# A nanobody against a helix-turn-helix regulator from Dolosigranulum pigrum

A phenylalanine near the end of a helix stood out on the target, a helix-turn-helix transcriptional regulator from Dolosigranulum pigrum. In the starting model, side chains of a 113-residue nanobody gathered around its ring, while others reached across to the target's N-terminal helix. All structures and effects on binding described here were computed, and none was measured.

Target sequence: MSVNKYIRCYRYLFSGNITLQTLADISHLSKYYISHSFKEEIGQSPIDYLNTQRIENAKILLESTNYSITEIARFTGFSSQSFFSQRFKEFIGQSPSHYRKQHVQSTSL

Starting nanobody: QVQLQESGGGLVQPGGSLRLSCAASGTIFDISFFGWYRQAPGKERELVASINPNGTTLYAESVEGRFTISRDNVKNTLYLQMNSLKPEDTAMYYCRDLNDKSWGQGTQVTVSS

In silico complex, binder last:
Amino acid sequence: MSVNKYIRCYRYLFSGNITLQTLADISHLSKYYISHSFKEEIGQSPIDYLNTQRIENAKILLESTNYSITEIARFTGFSSQSFFSQRFKEFIGQSPSHYRKQHVQSTSL
Amino acid sequence: QVQLQESGGGLVQPGGSLRLSCAASGTIFDISFFGWYRQAPGKERELVASINPNGTTLYAESVEGRFTISRDNVKNTLYLQMNSLKPEDTAMYYCRDLNDKSWGQGTQVTVSS
């Protein structure tokens, strides 16, 4: 079973605060089947994969650009800066602003 | 997982245009975040354009208004349209899934008179 059948549905996950239930409703498949099939193909559940992609992308943008935290939150698919900061802190252990500041300071040997 | 192949580079005069292509295979292109990076001689690689699965784009200040990143989810192809090229744009250009640690061979863009 290929993940390609669910690609359009997964785009809604990355665009906002839609749930696995929403994806199941659109695709007419069970949440269990979607999650299991995705995990077998990708190696993570859909939600874990989404969060990993969002946070890793955010880290890269924080390190390599001067985009605002709000712009990064929107680009990476969070509905608000508050949700972004919360999830980033949960994954990384510090706020996006603190993370960026720490990496900018790497130039001050 | 994702295999990316860059093409479309070349030699152009200042003010000219090029369109780079990036063919992707073997993975979930439609939900991936992509970027175009460049590396000028003696410099670090820099992210110049990025695009999310919904088509939202971000650009480095040095290329904004001149470069346009786009994606074709039917052909699994990423593009970089580069207009008003300057000598400072001379670099090896790479496409990349933003979360991928590996780099392809890239495609050379040279802007000189």
């Amino acid at each position: 079973m290929s993940v390609n059948k669910y690609i359009r549905c997964y785009r809604y996950l990355f665009s906002g605060n839609i749930t696995l239930q929403t994806l199941a409703d659109i695709s007419h498949l069970s949440k269990y089947y979607i999650s299991h099939s995705f995990k077998e193909e990708i190696g993570q559940s859909p939600i874990d994969y989404l969060n990993t992609q969002r946070i890793e992308n955010a880290k890269i943008l924080l390190e390599s650009t001067n985009y605002s935290i709000t712009e990064i939150a929107r680009f990476t698919g969070f509905s608000s800066q508050s949700f972004f900061s919360q999830r980033f802190k949960e994954f990384i252990g510090q706020s996006p602003s603190h993370y960026r500041k720490q990496h900018v300071q790497s130039t001050s040997l | 997982q994702v295999q990316l192949q860059e093409s479309g580079g070349g030699l152009v005069q200042p003010g000219g245009s090029l369109r780079l292509s990036c063919a992707a295979s073997g993975t979930i292109f439609d939900i991936s975040f992509f970027g175009w990076y460049r590396q000028a001689p003696g410099k670090e690689r820099e992210l110049v354009a990025s695009i999310n699965p919904n088509g939202t784009t971000l650009y480095a200040e040095s290329v904004e208004g001149r470069f346009t990143i786009s994606r074709d989810n039917v052909k699994n192809t990423l593009y970089l349209q580069m207009n008003s090229l300057k000598p400072e744009d001379t670099a090896m250009y790479y496409c990349r899934d933003l979360n991928d640690k590996s780099w392809g061979q890239g495609t050379q863009v040279t802007v000189s008179s």

Residues are numbered sequentially along each chain, without an antibody numbering scheme, which makes that phenylalanine the target's Phe75. Each variant was made from the running best, initially the starting design, and compared with it.

## CDR1 and the target's nonpolar patches

The first variant combined I31Y and T57P. The binder's Ile31, in CDR1, had rested against the target's aromatic Tyr10, Phe38 and Tyr49, while Thr57 in CDR2 had only grazed Phe75. The pair ranked lower than the starting design, and no reliable pose emerged. Tyrosine may have crowded the aromatic patch, or proline may have distorted the CDR2 backbone, but the effects could not be separated.

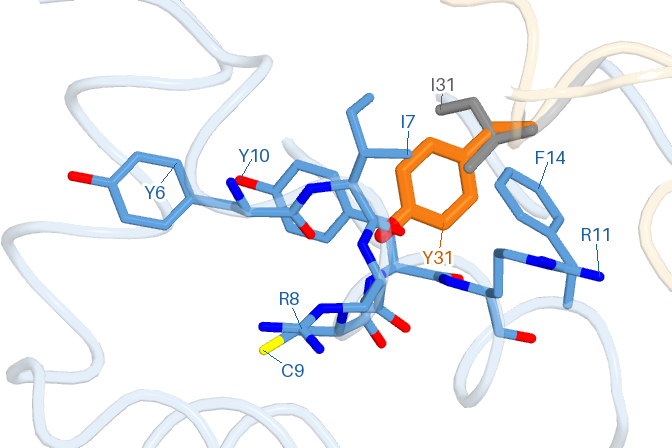
I31Y is overlaid on the earlier pose near target Ile7, Tyr10 and Phe14, with the old side chain in gray, the new one in orange and target residues in blue. Only one of the repeated predictions is pictured each time, with dashes for its possible hydrogen bonds; only those that persist from model to model count as bonds in the text.

I31G removed the side chain that had met the same aromatic rings. This variant also ranked lower, with its placement uncertain. Glycine offers almost no nonpolar surface and makes a loop more flexible, and either property could have been costly.

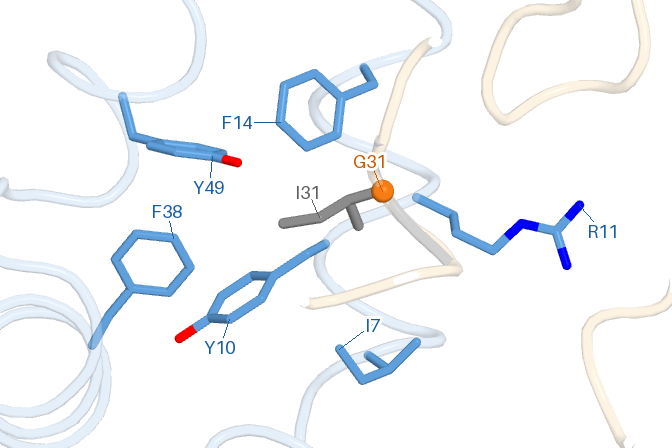
I31G is laid onto the earlier pose beside target Tyr10, Phe38 and Tyr49.

Next came F33N with N54V. The binder's Phe33 had lain among the target's Phe14, Asn57, Phe75 and Thr76, whereas its Asn54, in CDR2, had just brushed Arg11, Phe14 and Ser15. The variant ranked below the running best and could not be placed with confidence. Trading a broad ring for a small polar amide was a plausible cause, although the valine may have contributed.

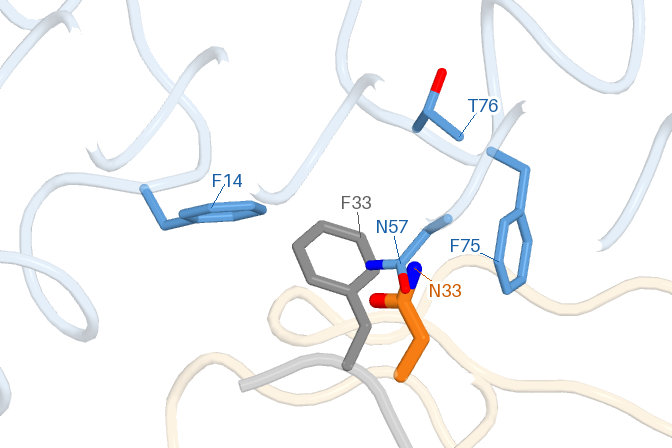
F33N is shown among target Phe14, Asn57, Phe75 and Thr76.

D30Y replaced a CDR1 aspartate that had leaned on the target's Ile7. It ranked lower. There was no dependable pose to inspect, but the target helix carried Arg8 and Arg11 nearby, so an acidic side chain may have suited it better than a bulky neutral one.

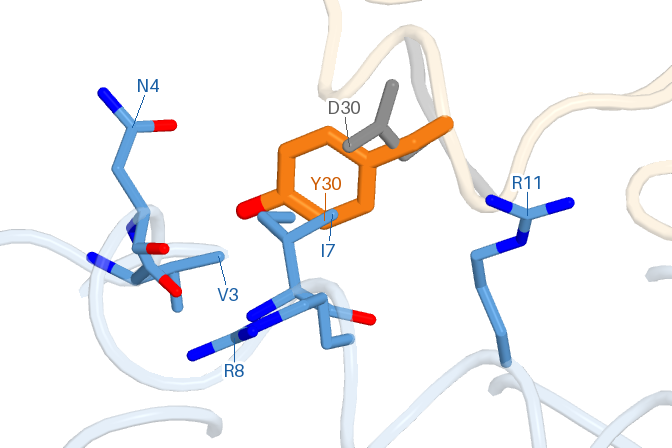
D30Y is superimposed on the earlier pose near target Ile7, Arg8 and Arg11.

I31R put a long, charged side chain where the binder's isoleucine had touched Tyr10, Phe38 and Tyr49 of the target. The result was a lower rank and an unsettled pose. Arginine is costly to strip of water, and here it may also have been repelled by the target's Arg11.

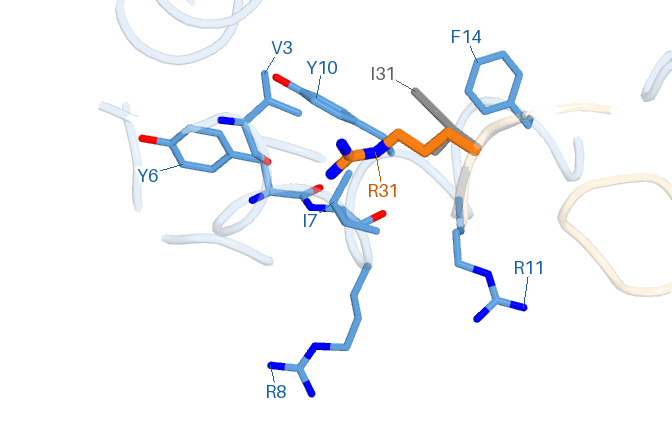
I31R is laid onto the earlier pose alongside target Ile7, Tyr10, Arg11 and Phe14.

## The surroundings of Phe75 and the outer edge of CDR1

T56S and L98R altered two loops at once. Thr56 in CDR2 had contacted the target's Phe75, and Leu98 in CDR3 had contacted its Asn57. This variant ranked far lower, without a trustworthy pose. Serine lacks threonine's methyl group, and arginine adds length and charge, so lost packing, a poorly accommodated charge or both could have been responsible.

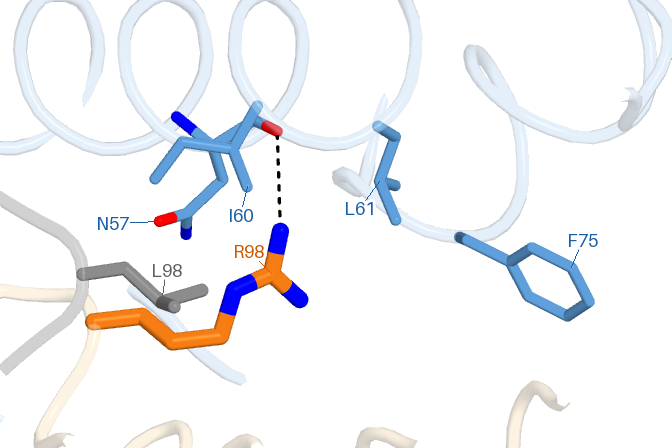
L98R appears with target Asn57, Ile60, Leu61 and Phe75.

At the edge of CDR1, I28Y enlarged a residue that had touched the target's Val3, Ile7 and Ile42. The rank was essentially unchanged, and the starting design remained the running best. Tyrosine kept only the contact with Ile42, and the binder's Asn99 lost its hydrogen bond to the target's Gln53. The position appeared to tolerate a ring without profiting from it.

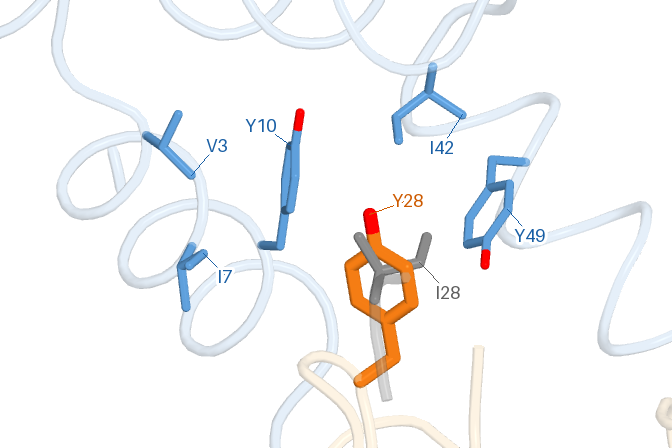
I28Y is shown near target Val3, Ile7 and Ile42.

F33M exchanged the binder's ring between target Phe14 and Phe75 for a flexible, sulfur-containing chain. The variant ranked lower and yielded no convincing pose. Because methionine is also hydrophobic, the result suggested that this position needed a particular shape as well as a nonpolar surface.

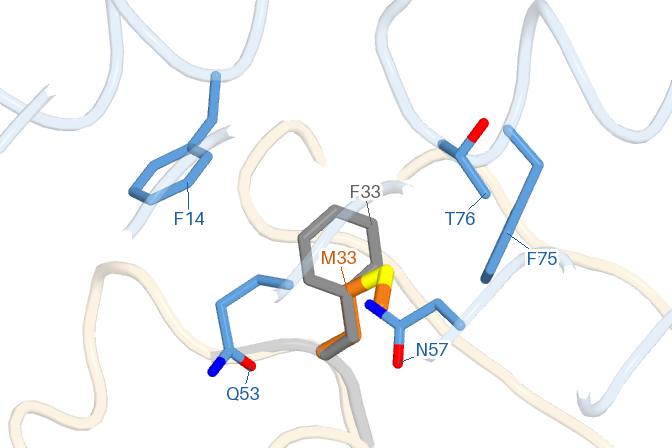
F33M is overlaid on the earlier pose among target Phe14, Asn57, Phe75 and Thr76.

## The surface from Arg11 to Asn57

I31L arrived together with Y59L. The binder's Ile31 still faced target Tyr10, Phe38 and Tyr49, and its Tyr59, in CDR2, had made a backbone hydrogen bond to the target's Tyr67. The variant ranked far higher and became the running best, carrying both changes forward.

Leu31 kept the earlier partners and also reached the target's Ile7, Arg11 and Phe14, while Leu59 preserved the backbone bond. Elsewhere, the binder's Pro53 gained packing against target Arg11, and its Asn99 lost packing against target Gln53. Leucine branches one carbon farther from the backbone than isoleucine, which probably let it spread along the target helix. This variant alone could not divide the credit between the changes.

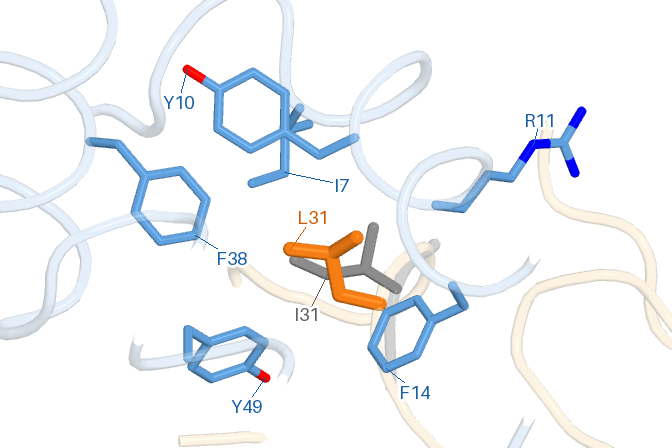
I31L is shown with target Ile7, Tyr10, Arg11, Phe14, Phe38 and Tyr49.

F33Y added a hydroxyl to the binder ring that had contacted target Phe14, Asn57, Phe75 and Thr76. It ranked higher and was kept. Tyr33 touched the target's Gln53 in place of Phe14 and retained the other partners. The binder's Asp30 gained a salt bridge with target Arg11, while its Pro53 drew away from Phe14. Tyrosine may have suited this partly polar site by preserving the ring and offering a polar tip, although no hydrogen bond from that tip to the target was seen. The new salt bridge may also have helped.

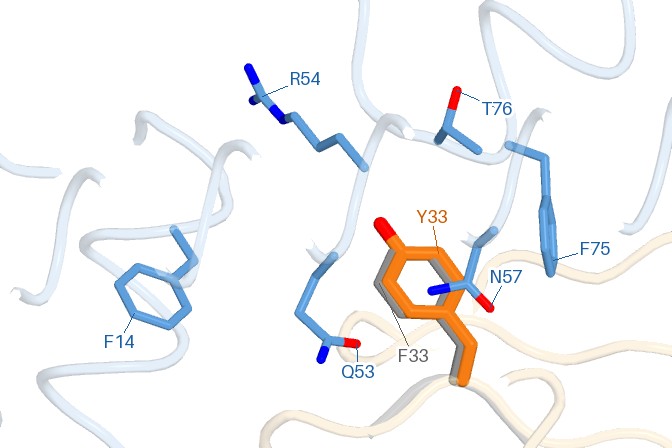
F33Y appears among target Phe14, Gln53, Asn57, Phe75 and Thr76.

L31I restored the original residue where the binder's leucine had spanned the target's N-terminal helix, Phe38 and Tyr49. The reversal ranked far lower. Isoleucine reached only target Tyr10, Arg11 and Phe14, and the binder's Asp30 lost both its contact with Ile7 and its salt bridge. Since Leu59 stayed in place, this comparison isolated the value of Leu31. The isomers share size and hydrophobicity, so branching was the likely difference.

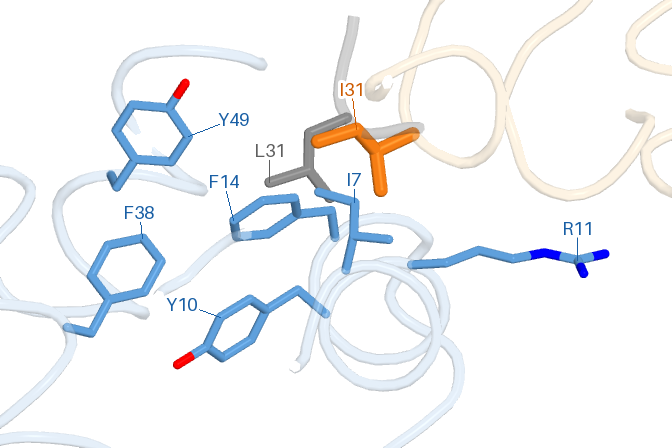
L31I is shown against target Ile7, Tyr10, Arg11, Phe14, Phe38 and Tyr49.

N54E introduced an acid at a CDR2 position that had made only glancing contact with the target's Arg11 and Ser15. It ranked far below the running best. Glu54 settled against target Phe14 and formed no salt bridge with Arg11, while the binder's Leu31 lost touch with Ile7 and Phe38. A carboxylate beside a nonpolar ring may have been unfavorable enough to disturb CDR1 packing.

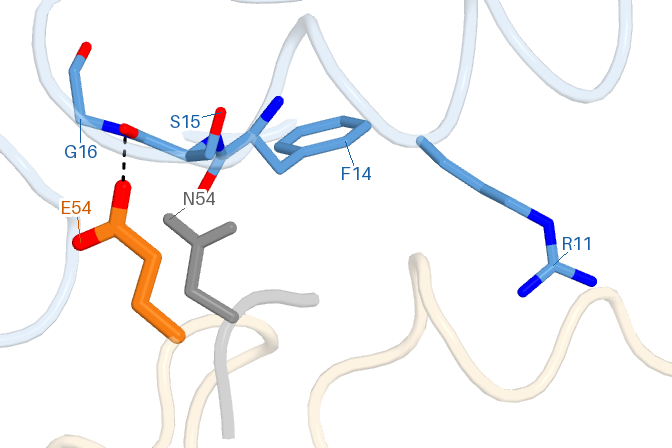
N54E is shown beside target Arg11, Phe14 and Ser15.

Y33N shortened the binder residue that had lain against target Gln53, Asn57, Phe75 and Thr76. A much lower rank followed, with no reliable placement. Polarity without the ring was apparently insufficient, in keeping with the earlier variant that included F33N.

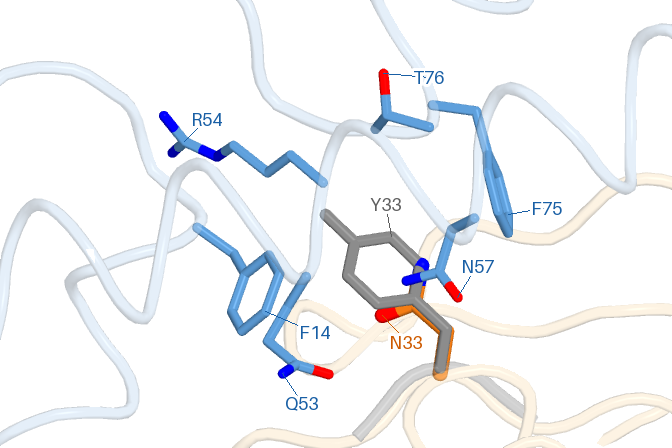
Y33N appears with target Gln53, Asn57, Phe75 and Thr76.

I28L moved the branch point of a CDR1 side chain that by then touched the target's Ile7 and Ile42. This variant ranked higher and took over as the running best. Leu28 had the same partners, and the binder's Leu31 lost its contact with target Phe38, so the contacts did not explain the gain.

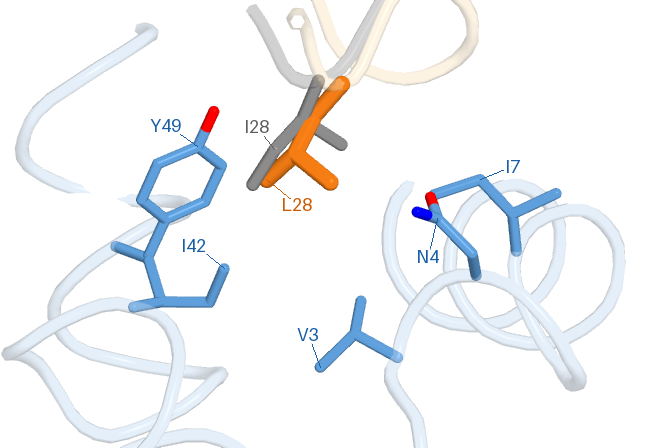
I28L is shown near target Val3, Ile7, Ile42 and Tyr49.

## CDR2 and its neighbors around Phe75

P53Y replaced a CDR2 proline that, in the running best, only skimmed the target's Arg11. The variant ranked far lower, and its pose was unresolved. Proline restricts the backbone and may have held the loop in shape despite its slight contact. Alternatively, there may have been no room for tyrosine.

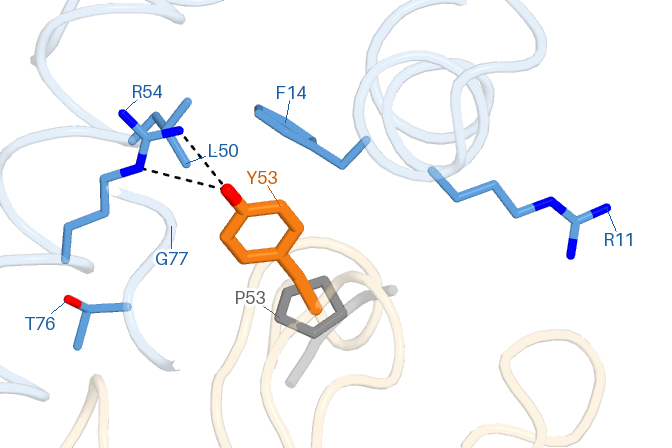
P53Y is shown with target Arg11, Phe14, Arg54 and Thr76.

Y33H placed a smaller aromatic ring where the binder's tyrosine had met target Gln53, Asn57, Phe75 and Thr76. It too ranked much lower and lacked a dependable pose. Taken with the methionine and asparagine variants, it suggested a preference for a six-membered, largely nonpolar ring.

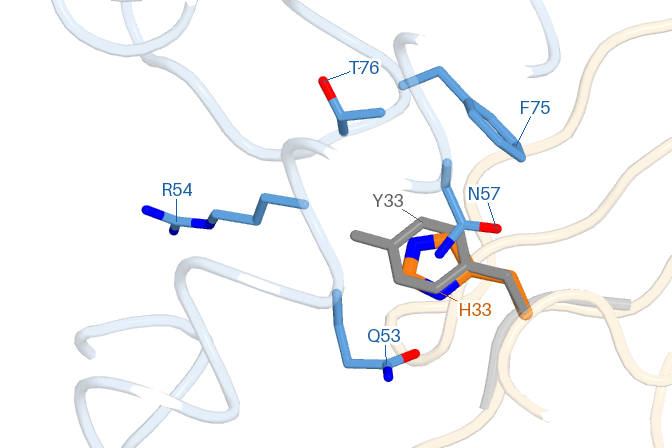
Y33H is laid onto the earlier pose among target Gln53, Asn57, Phe75 and Thr76.

T56Y and L59Q were then combined. The binder's Thr56 had rested on target Phe75, and its Leu59 had bonded through the backbone to target Tyr67. The variant ranked about level with the running best and was not kept.

Tyr56 contacted the target's Arg74 as well as Phe75. Gln59 scarcely reached Tyr67, and the binder's framework residue Ala60 lost its own backbone hydrogen bond to that tyrosine. Meanwhile, the binder's Leu28 gained contact with target Tyr49, and its Leu98 with Phe75. Added packing may have offset the lost bonds, though neither change was tested alone.

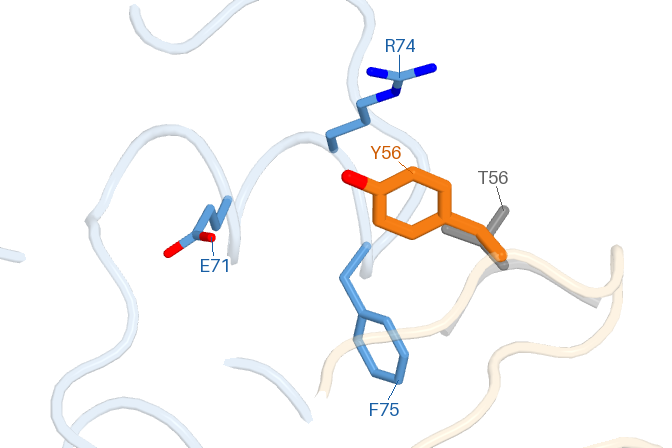
T56Y appears beside target Glu71, Arg74 and Phe75.

T56W put a still larger ring in place of the binder threonine that had touched target Phe75. This one ranked far lower. Trp56 contacted the target's Arg74 and Phe75, the binder's Tyr33 gained a hydrogen bond to the backbone of target Thr76, and Ala60 again lost its bond to Tyr67. The preceding variant had shared that loss and those partners at position 56, so the contacts did not account for the drop. The bulk of the indole may have been harder to accommodate.

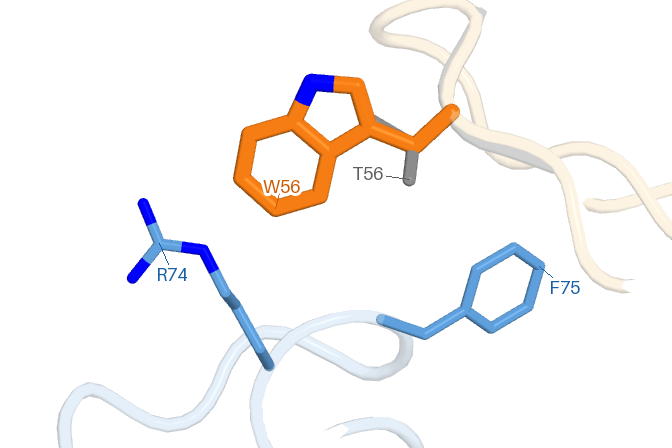
T56W is shown at target Arg74 and Phe75, with the old binder laid onto the new pose.

N52F changed a CDR2 asparagine that had both pressed against the target's Phe75 and hydrogen-bonded to its backbone. The variant ranked far beneath the running best and had no credible pose. A phenylalanine side chain cannot make that bond and needs more room, and both drawbacks probably mattered.

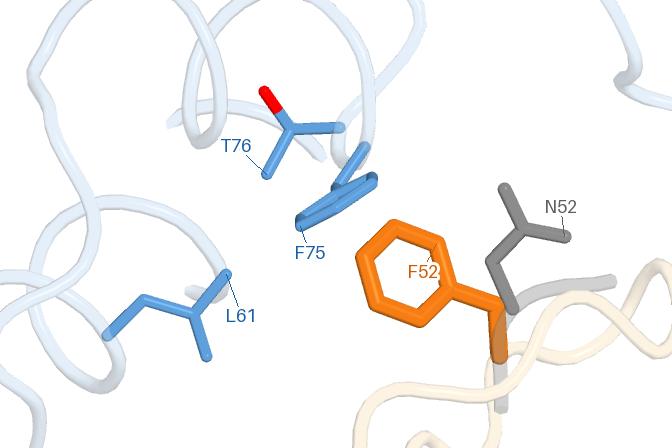
N52F is shown near target Leu61, Phe75 and Thr76.

## The whole interface

The overall best was the variant that introduced I28L and inherited I31L, Y59L and F33Y. It ranked far higher than the starting design, and its interface was predicted with confidence.

Final nanobody: QVQLQESGGGLVQPGGSLRLSCAASGTLFDLSYFGWYRQAPGKERELVASINPNGTTLLAESVEGRFTISRDNVKNTLYLQMNSLKPEDTAMYYCRDLNDKSWGQGTQVTVSS

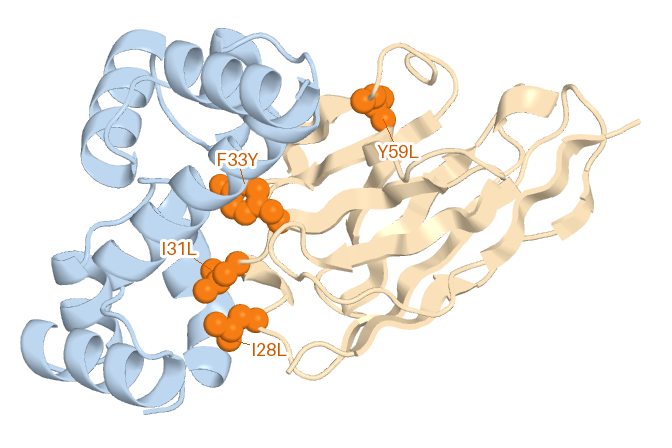
The final complex is shown with the target in pale blue, the binder in pale orange and the side chains that differ from the start as orange spheres.

The predictions favored a binder whose CDR1 fitted closely along the target's N-terminal helix. Leucine was preferred at binder position 31, against target Ile7, Tyr10, Arg11, Phe14 and Tyr49, and at position 28, against Ile7 and Ile42. Between them, the binder's acidic Asp30 paired with Arg11. Binder position 33 called for a six-membered aromatic ring, preferably tyrosine, to lie across target Gln53, Asn57, Phe75 and Thr76.

Around the target's Phe75, the favored model kept the binder's small polar Ser50, Asn52 and Thr56 together with the nonpolar Leu58, and Asn52 bonded to the target backbone. The backbones of binder residues 59 and 60 engaged target Tyr67, although no particular side chain was shown to be needed at 59. The binder's framework Leu47 touched target Thr65, and its Asn99 hydrogen-bonded to target Asn57.

The predictions disfavored glycine, arginine or isoleucine at binder position 31, a smaller or more flexible residue at 33, and glutamate at 54. They also went against tyrosine at 30 or 53, phenylalanine at 52 and tryptophan at 56. In CDR1, the changes predicted to help binding were modest ones, a shifted branch or an added hydroxyl on a side chain that already suited its surroundings.